# Nanobody edits at a lactate dehydrogenase surface

Target, lactate dehydrogenase from Hymenobacteraceae (possibly a single domain): MKVIAYGIRPSEKGLLAQANHKKHEITLISNPLSAETAFYAQGKEAVIVFAPSGVSGHALKVLAALGIRFIATRFDGPGPGSPGKGTAARLGILWANVTVPSTPGQAPSLEDLQRAAAQTIRQLDDWQLLA

Starting nanobody: QVQLVESGGGVVQAGGSLRLSCAASGSISRYNFAAWYRQAPGNVRRLVAAIRIETGATNYEDSVRGRFTISRDNAENTVSLQMNSLKPEDTAIYYCNVLKLETLDGPGSESWGQGTQVTVSS

The predicted pose of the binder on its target:
């Protein structure tokens, strides 16, 4: 599947590559997803968002217009809700959140980040069955 | 890494037209995007227009939408900017750019031309 990842940190690139095993074509952008950067998703099927900020309605409208069908979010720690999920549903975009478990005041362990990367790729695998 | 050479700049009266051309030393089809940027004196370089090389899908800065047209020719390895209804505020150095985004499987790359001056007199 053709995928683009926004806001990925250098430390997570290797973990995602290991989990992916060259299965999906994953384009990387260090910039956060915004209405302006959403144009880079042209020709892609799915988006991964690593930045902790939510996904704006404006960015979602651009992604929908580009034919994006799937969004996976990677936010640190448990989140009460994902801003933009309702808008994505109205635009026909399937949404999944991959939570990274954390202890307050501590960074996630390497094992937690490896598990999150594997869960992210597993979500892409499941969506590829629908594509 | 391709080399980019812009041409077609010059001096033109307000309301006039210019066509900028950007010749690449090699295949542009290996890149994801081509773009034109401009830089007015004392300002940062800003995006004017972008095109996805594979699909031809375009994006424009609001101030040029409807007046400027970006195009590319993958066979001739050229990128063009047709500029109509030119205004004094369009005066700038225009830069051609090609961009290949990084993937998990390989690095990205980016190339810039040296720029061409466009001057619009009132």
């Amino acid at each position: 599947m053709k995928v683009i990842a926004y806001g990925i940190r250098p430390s997570e690139k290797g973990l995602l590559a290991q989990a992916n095993h060259k299965k999906h074509e994953i384009t990387l952008i260090s910039n956060p997803l915004s209405a302006e950067t959403a144009f880079y998703a042209q020709g892609k099927e799915a988006v991964i968002v690593f930045a902790p900020s939510g996904v704006s309605g404006h960015a979602l409208k651009v992604l929908a217009a580009l034919g994006i069908r799937f969004i996976a979010t990677r936010f640190d720690g448990p989140g009460p809700g994902s801003p933009g999920k309702g808008t994505a549903a109205r635009l026909g975009i399937l949404w999944a959140n991959v939570t990274v478990p954390s202890t307050p005041g501590q960074a996630p362990s390497l094992e937690d980040l490896q598990r999150a990367a594997a869960q992210t790729i597993r979500q892409l695998d499941d969506w590829q069955l629908l594509a | 890494q391709v080399q980019l050479v812009e041409s077609g700049g010059g001096v033109v009266q307000a309301g006039g037209s210019l066509r900028l051309s950007c010749a690449a030393s090699g295949s542009i089809s290996r890149y994801n995007f081509a773009a034109w940027y401009r830089q007015a004196p004392g300002n940062v370089r800003r995006l004017v227009a972008a095109i996805r090389i594979e699909t031809g899908a375009t994006n424009y800065e609001d101030s040029v939408r409807g007046r400027f047209t970006i195009s590319r020719d993958n066979a001739e390895n050229t990128v063009s900017l047709q500029m109509n209804s030119l205004k004094p505020e369009d005066t700038a150095i225009y830069y051609c750019n090609v961009l290949k985004l990084e993937t998990l499987d390989g690095p990205g790359s980016e190339s810039w031309g040296q720029g061409t001056q466009v001057t619009v007199s009132s």

In the starting model, the binder's CDR3 lay along the target's Ile26–Ile29 strand, reaching the helix bearing Lys13, Leu16, Ala17 and Asn20. CDR1 and CDR2 met the target's helical Phe39 and Tyr40 and the loop residue Gln42. Numbering is sequential along each chain, not by an antibody scheme. All structures and binding outcomes here were computed, not measured.

## 1. R52N + L99W + L101F

This candidate was predicted to stabilize the complex relative to the start and became the current lead. In CDR2, Asn52 still touched the target's Gln42, losing arginine's hydrogen bond but also its positive charge near the target's Lys44. In CDR3, Trp99 kept contact with the target's Tyr40, and Phe101 with Thr27, Ile29 and Tyr40. Reduced repulsion or broader aromatic packing may have helped.

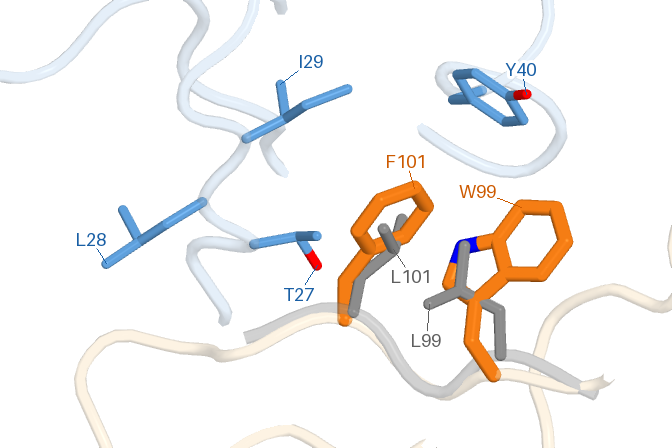
L101F and L99W beside target Thr27, Leu28, Ile29 and Tyr40, with old side chains gray, new ones orange and target residues blue. Dashes in these pictures mark polar contacts in a single prediction; the description keeps to bonds found in a majority of the models.

## 2. F33K + N52A + T103I

The prediction for these edits was severely damaging. No reliable binding pose emerged. Previously, Phe33 in CDR1 had rested on the target's Phe39 and Tyr40, Asn52 on Gln42, and Thr103 on Thr27. Placing a charged lysine against two aromatic rings is a plausible cause, though it was not tested alone.

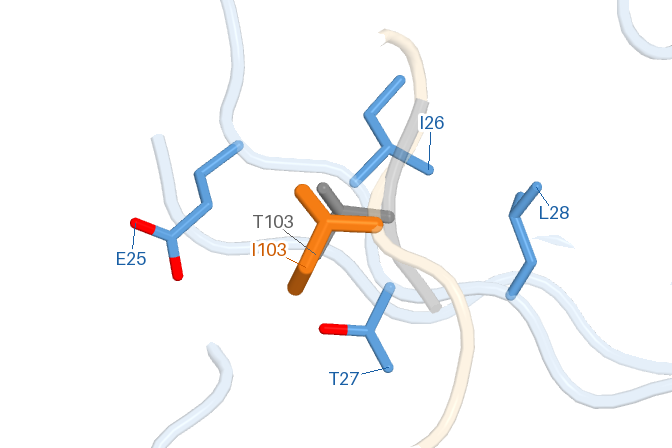
T103I beside target Glu25, Ile26, Thr27 and Leu28.

## 3. F101Y + L104G

This pair was predicted to destabilize the complex greatly, leaving its arrangement uncertain. Leu104 in CDR3 had nestled among the target's Leu16, Ala17, Asn20, Ile26 and Leu28. Glycine offers no side chain to fill that space, which probably mattered more than the hydroxyl added at position 101.

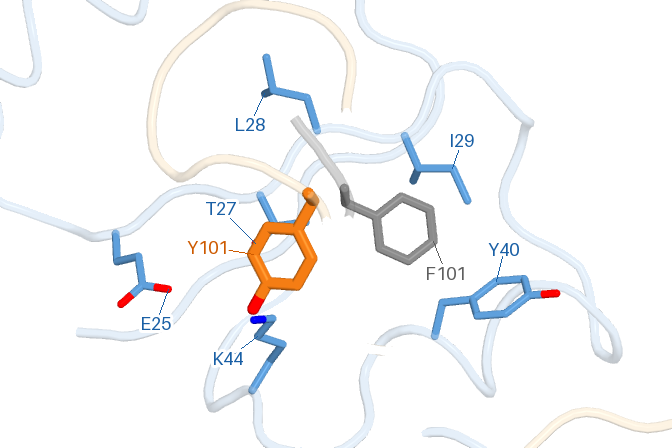
F101Y, laid onto the earlier pose, beside target Glu25, Thr27, Leu28, Ile29, Tyr40 and Lys44.

## 4. T58V

T58V was predicted to be tolerated, with no clear change, and was not retained. Both similarly sized side chains merely grazed the target's Phe39, suggesting that this CDR2 position contributed little.

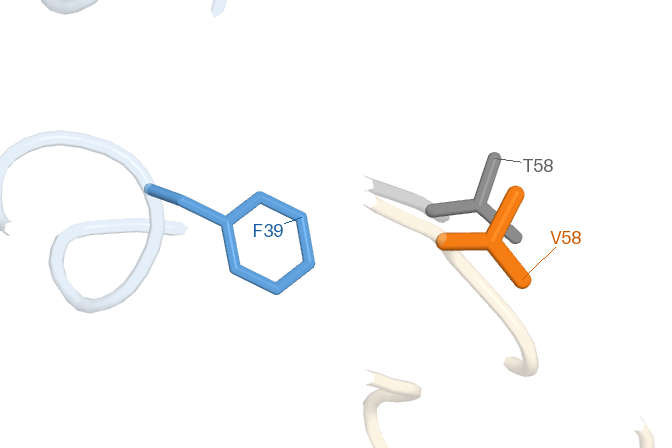
T58V beside target Phe39.

## 5. F101E

Glutamate here was predicted to be damaging. It kept contact with the target's Thr27 and formed a salt bridge with Lys44, but lost Ile29 and Tyr40. The binder's Thr103 also gained contact with the target's Ile26. These additions apparently could not replace a ring covering nonpolar surface.

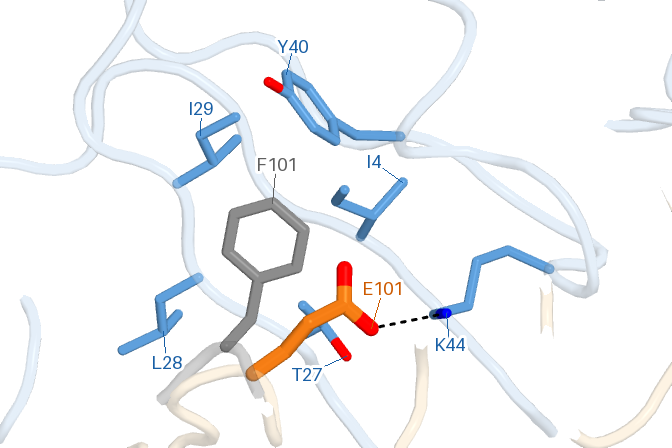
F101E beside target Ile4, Thr27, Leu28, Ile29, Tyr40 and Lys44.

## 6. N52S + E102Y

Strong destabilization was predicted for this candidate. Tyr102 preserved the backbone hydrogen bond to the target's Leu28 but lost glutamate's packing there and its salt bridge with Lys13. Ser52 scarcely reached the target's Gln42, which the binder's Phe33 now touched. The missing charge pair is a likely contributor, although both edits cost contacts.

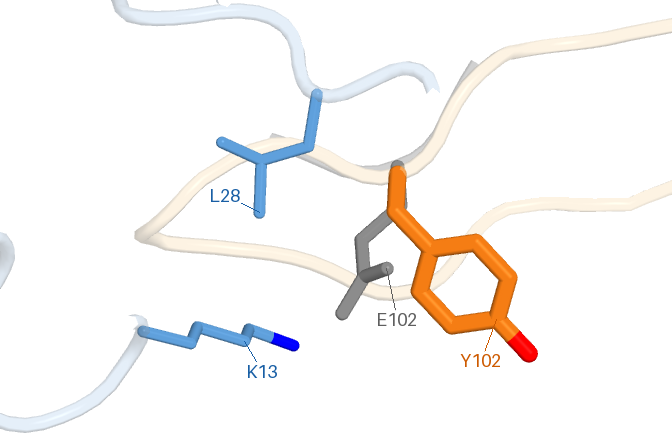
E102Y beside target Lys13 and Leu28.

## 7. N32S + E54D

Together these edits were predicted to be advantageous, and the candidate became the current lead. Neither position 32 in CDR1 nor 54 in CDR2 touched the target consistently, before or after. The contacts therefore did not explain the gain.

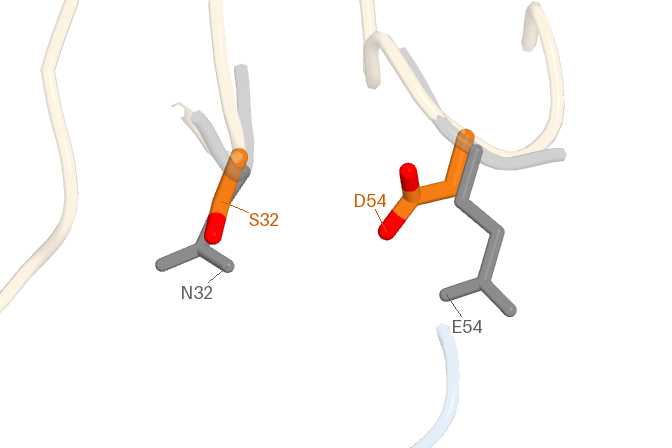
E54D and N32S, with no target residue close enough to be drawn.

## 8. T58K + T103I + L104D

The three edits were predicted to be highly damaging, and the binder found no dependable pose. Thr58 had been peripheral, while Thr103 had lain against the target's Ile26 and Thr27. Aspartate at 104 would put a charge in leucine's largely hydrophobic niche, the likeliest liability. T103I had now appeared in two poorly placed candidates, but never alone.

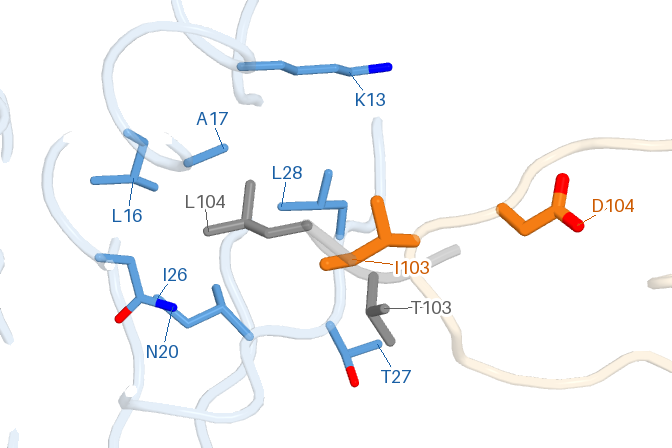
L104D and T103I, laid onto the earlier pose, beside target Lys13, Leu16, Ala17, Asn20, Ile26, Thr27 and Leu28.

## 9. T58K + L104F

This combination was predicted to destabilize the complex substantially. Lys58 only brushed the target's Phe39, as threonine had. Phe104 retained most of leucine's neighbors but lost the target's Asn20 and the backbone hydrogen bond to Ile26. The binder's Thr103 and Asp105 lost contact with the target's Thr27 and Lys22, respectively, while Glu102 added packing against Lys13. The bulkier ring may have pushed CDR3 off the strand.

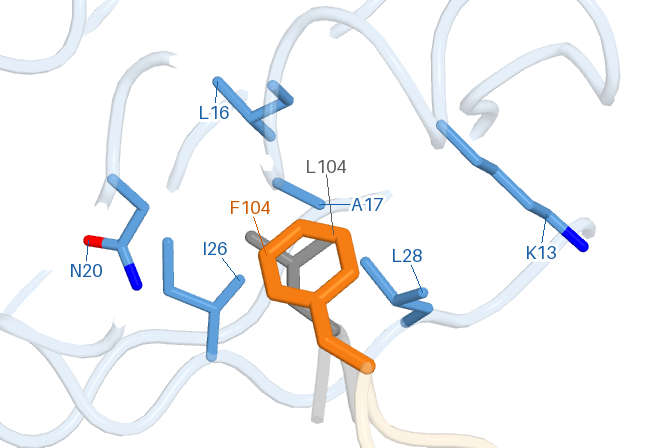
L104F beside target Lys13, Leu16, Ala17, Asn20, Ile26 and Leu28.

## 10. I51V + N59G + L104P

These edits were predicted to be very damaging. The binder adopted a different pose, with Pro104 meeting the target's Pro83 and hydrogen-bonding to Thr87. In CDR2, Val51 lost a marginal contact with the target's Phe39, and Gly59 kept only a trace of asparagine's packing there. Proline lacks a backbone NH, which may have prevented pairing with the target's Ile26.

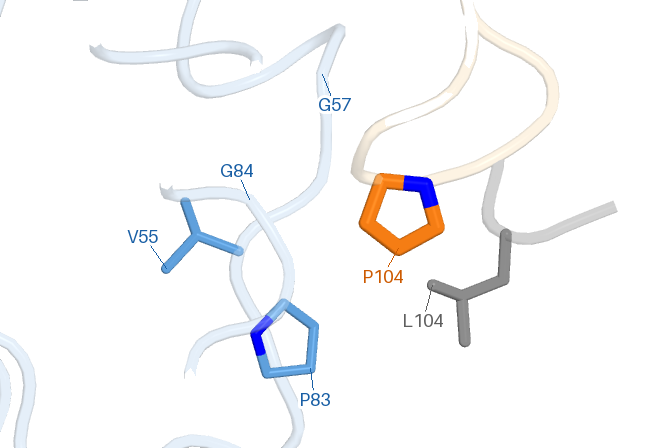
L104P, with the old binder laid onto the new pose, beside target Val55, Gly57, Pro83 and Gly84.

## 11. T55F

T55F was predicted to stabilize the complex and was carried into the current lead. Threonine had rested only on the target's Gln42, whereas Phe55 covered Gln42 and Gly43 and made a backbone hydrogen bond to Gln42. The binder's Ala57 gained a similar bond, and Ala50 reached the target's Phe39. Glycine leaves the backbone exposed, so a flat ring could plausibly lie there and seat CDR2 more closely.

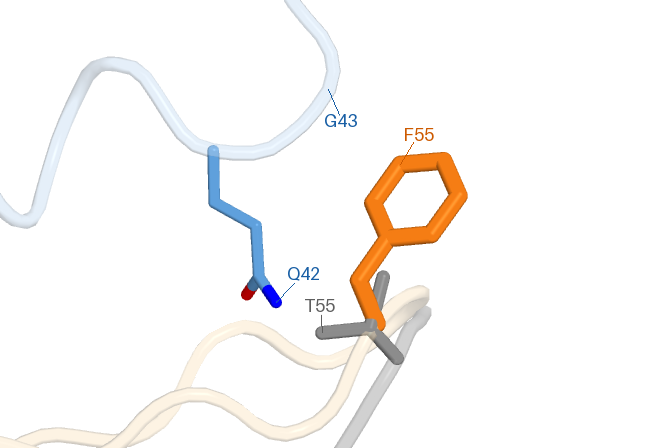
T55F beside target Gln42 and Gly43.

## 12. F55N

Asparagine at this position was predicted to be severely damaging. It still touched the target's Gln42 but lost Gly43 and the hydrogen bond, and the new contacts of the binder's Ala50 and Ala57 disappeared. Like threonine, this small polar residue seemed unable to hold CDR2 against the loop.

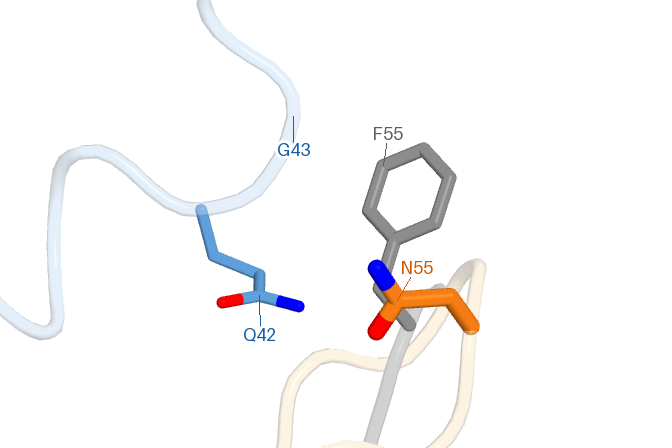
F55N beside target Gln42 and Gly43.

## 13. D54E + F55N + W99F

A large loss of stability was predicted for this candidate. Asn55 hardly met the target's Gln42, and the binder's Ala57 lost its hydrogen bond. Glu54 made no lasting contact, and Phe99 stayed on the target's Tyr40. Because F55N alone had been so costly, it could account for the result.

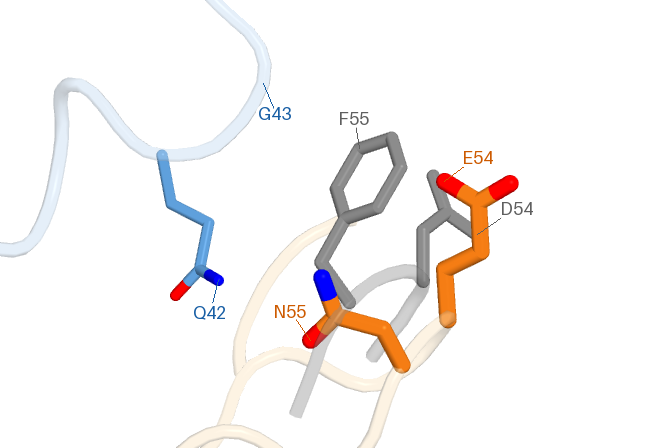
F55N and D54E beside target Gln42 and Gly43.

## 14. A50L + N59H + D105N

This set was predicted to be damaging. Leu50 added the target's Tyr40 to its Phe39 contact, His59 remained on Phe39, and Asn105 remained on Lys22. The contacts offered no clear explanation, although crowding near Phe39 or removal of a negative charge beside Lys22 might have contributed.

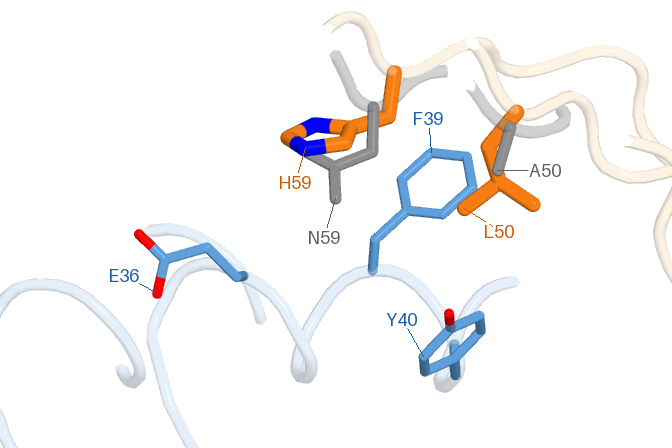
N59H and A50L beside target Glu36, Phe39 and Tyr40.

## 15. N52G + A57M + L104N

The edits were predicted to destabilize the complex. Gly52 only skimmed the target's Phe39 and Gln42, while Met57 kept alanine's contacts and added Leu66. Asn104 preserved the backbone pairing with the target's Ile26 and added hydrogen bonds to the His24 and Ile26 backbone, but lost Leu16, Asn20 and Leu28. The binder's Asp105 left the target's Lys22, and Glu102 gained packing on Lys13. The added polar bonds probably did not compensate for the lost hydrophobic burial.

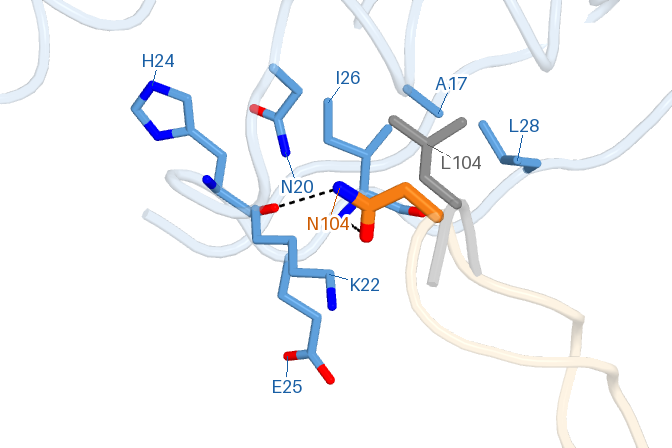
L104N beside target Ala17, Asn20, Lys22, His24, Glu25, Ile26 and Leu28.

## The resulting design

Candidate 11 was the best overall, carrying N32S + R52N + E54D + T55F + L99W + L101F. It was predicted to bind far better than the start, with a confidently modelled interface.

Final nanobody: QVQLVESGGGVVQAGGSLRLSCAASGSISRYSFAAWYRQAPGNVRRLVAAINIDFGATNYEDSVRGRFTISRDNAENTVSLQMNSLKPEDTAIYYCNVWKFETLDGPGSESWGQGTQVTVSS

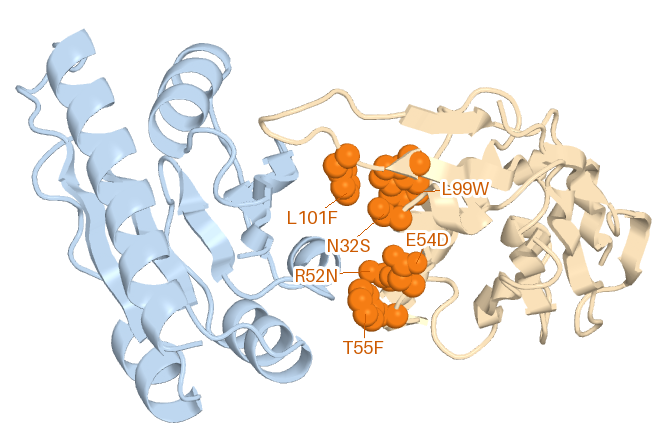
The final complex, with the target pale blue, the binder pale orange and side chains that differ from the start as orange spheres.

## What the predictions favor

The predictions favor a CDR3 paired with the target's strand through backbone hydrogen bonds from Glu102 to Leu28 and from Leu104 to Ile26. Binder position 102 appears to need an acid facing the target's Lys13, and 104 a branched hydrophobic side chain between helix and strand. Every candidate replacing Leu104 fared worse, although each carried other edits.

Aromatic binder residues suit the rest of the site: Phe33 on the target's Phe39 and Tyr40, Trp99 on Tyr40, Phe101 on Thr27, Ile29 and Tyr40, and Phe55 on Gln42 and Gly43. Single edits support the rings at 55 and 101 most directly. Neutral Asn52 avoids a positive charge near the target's Lys44, though its benefit was not isolated.

The models argue against small polar residues at 55, an acid at 101, and glycine, proline, polar residues or a bulky ring at 104. Extra salt bridges or hydrogen bonds were not favored when they came at the cost of nonpolar packing.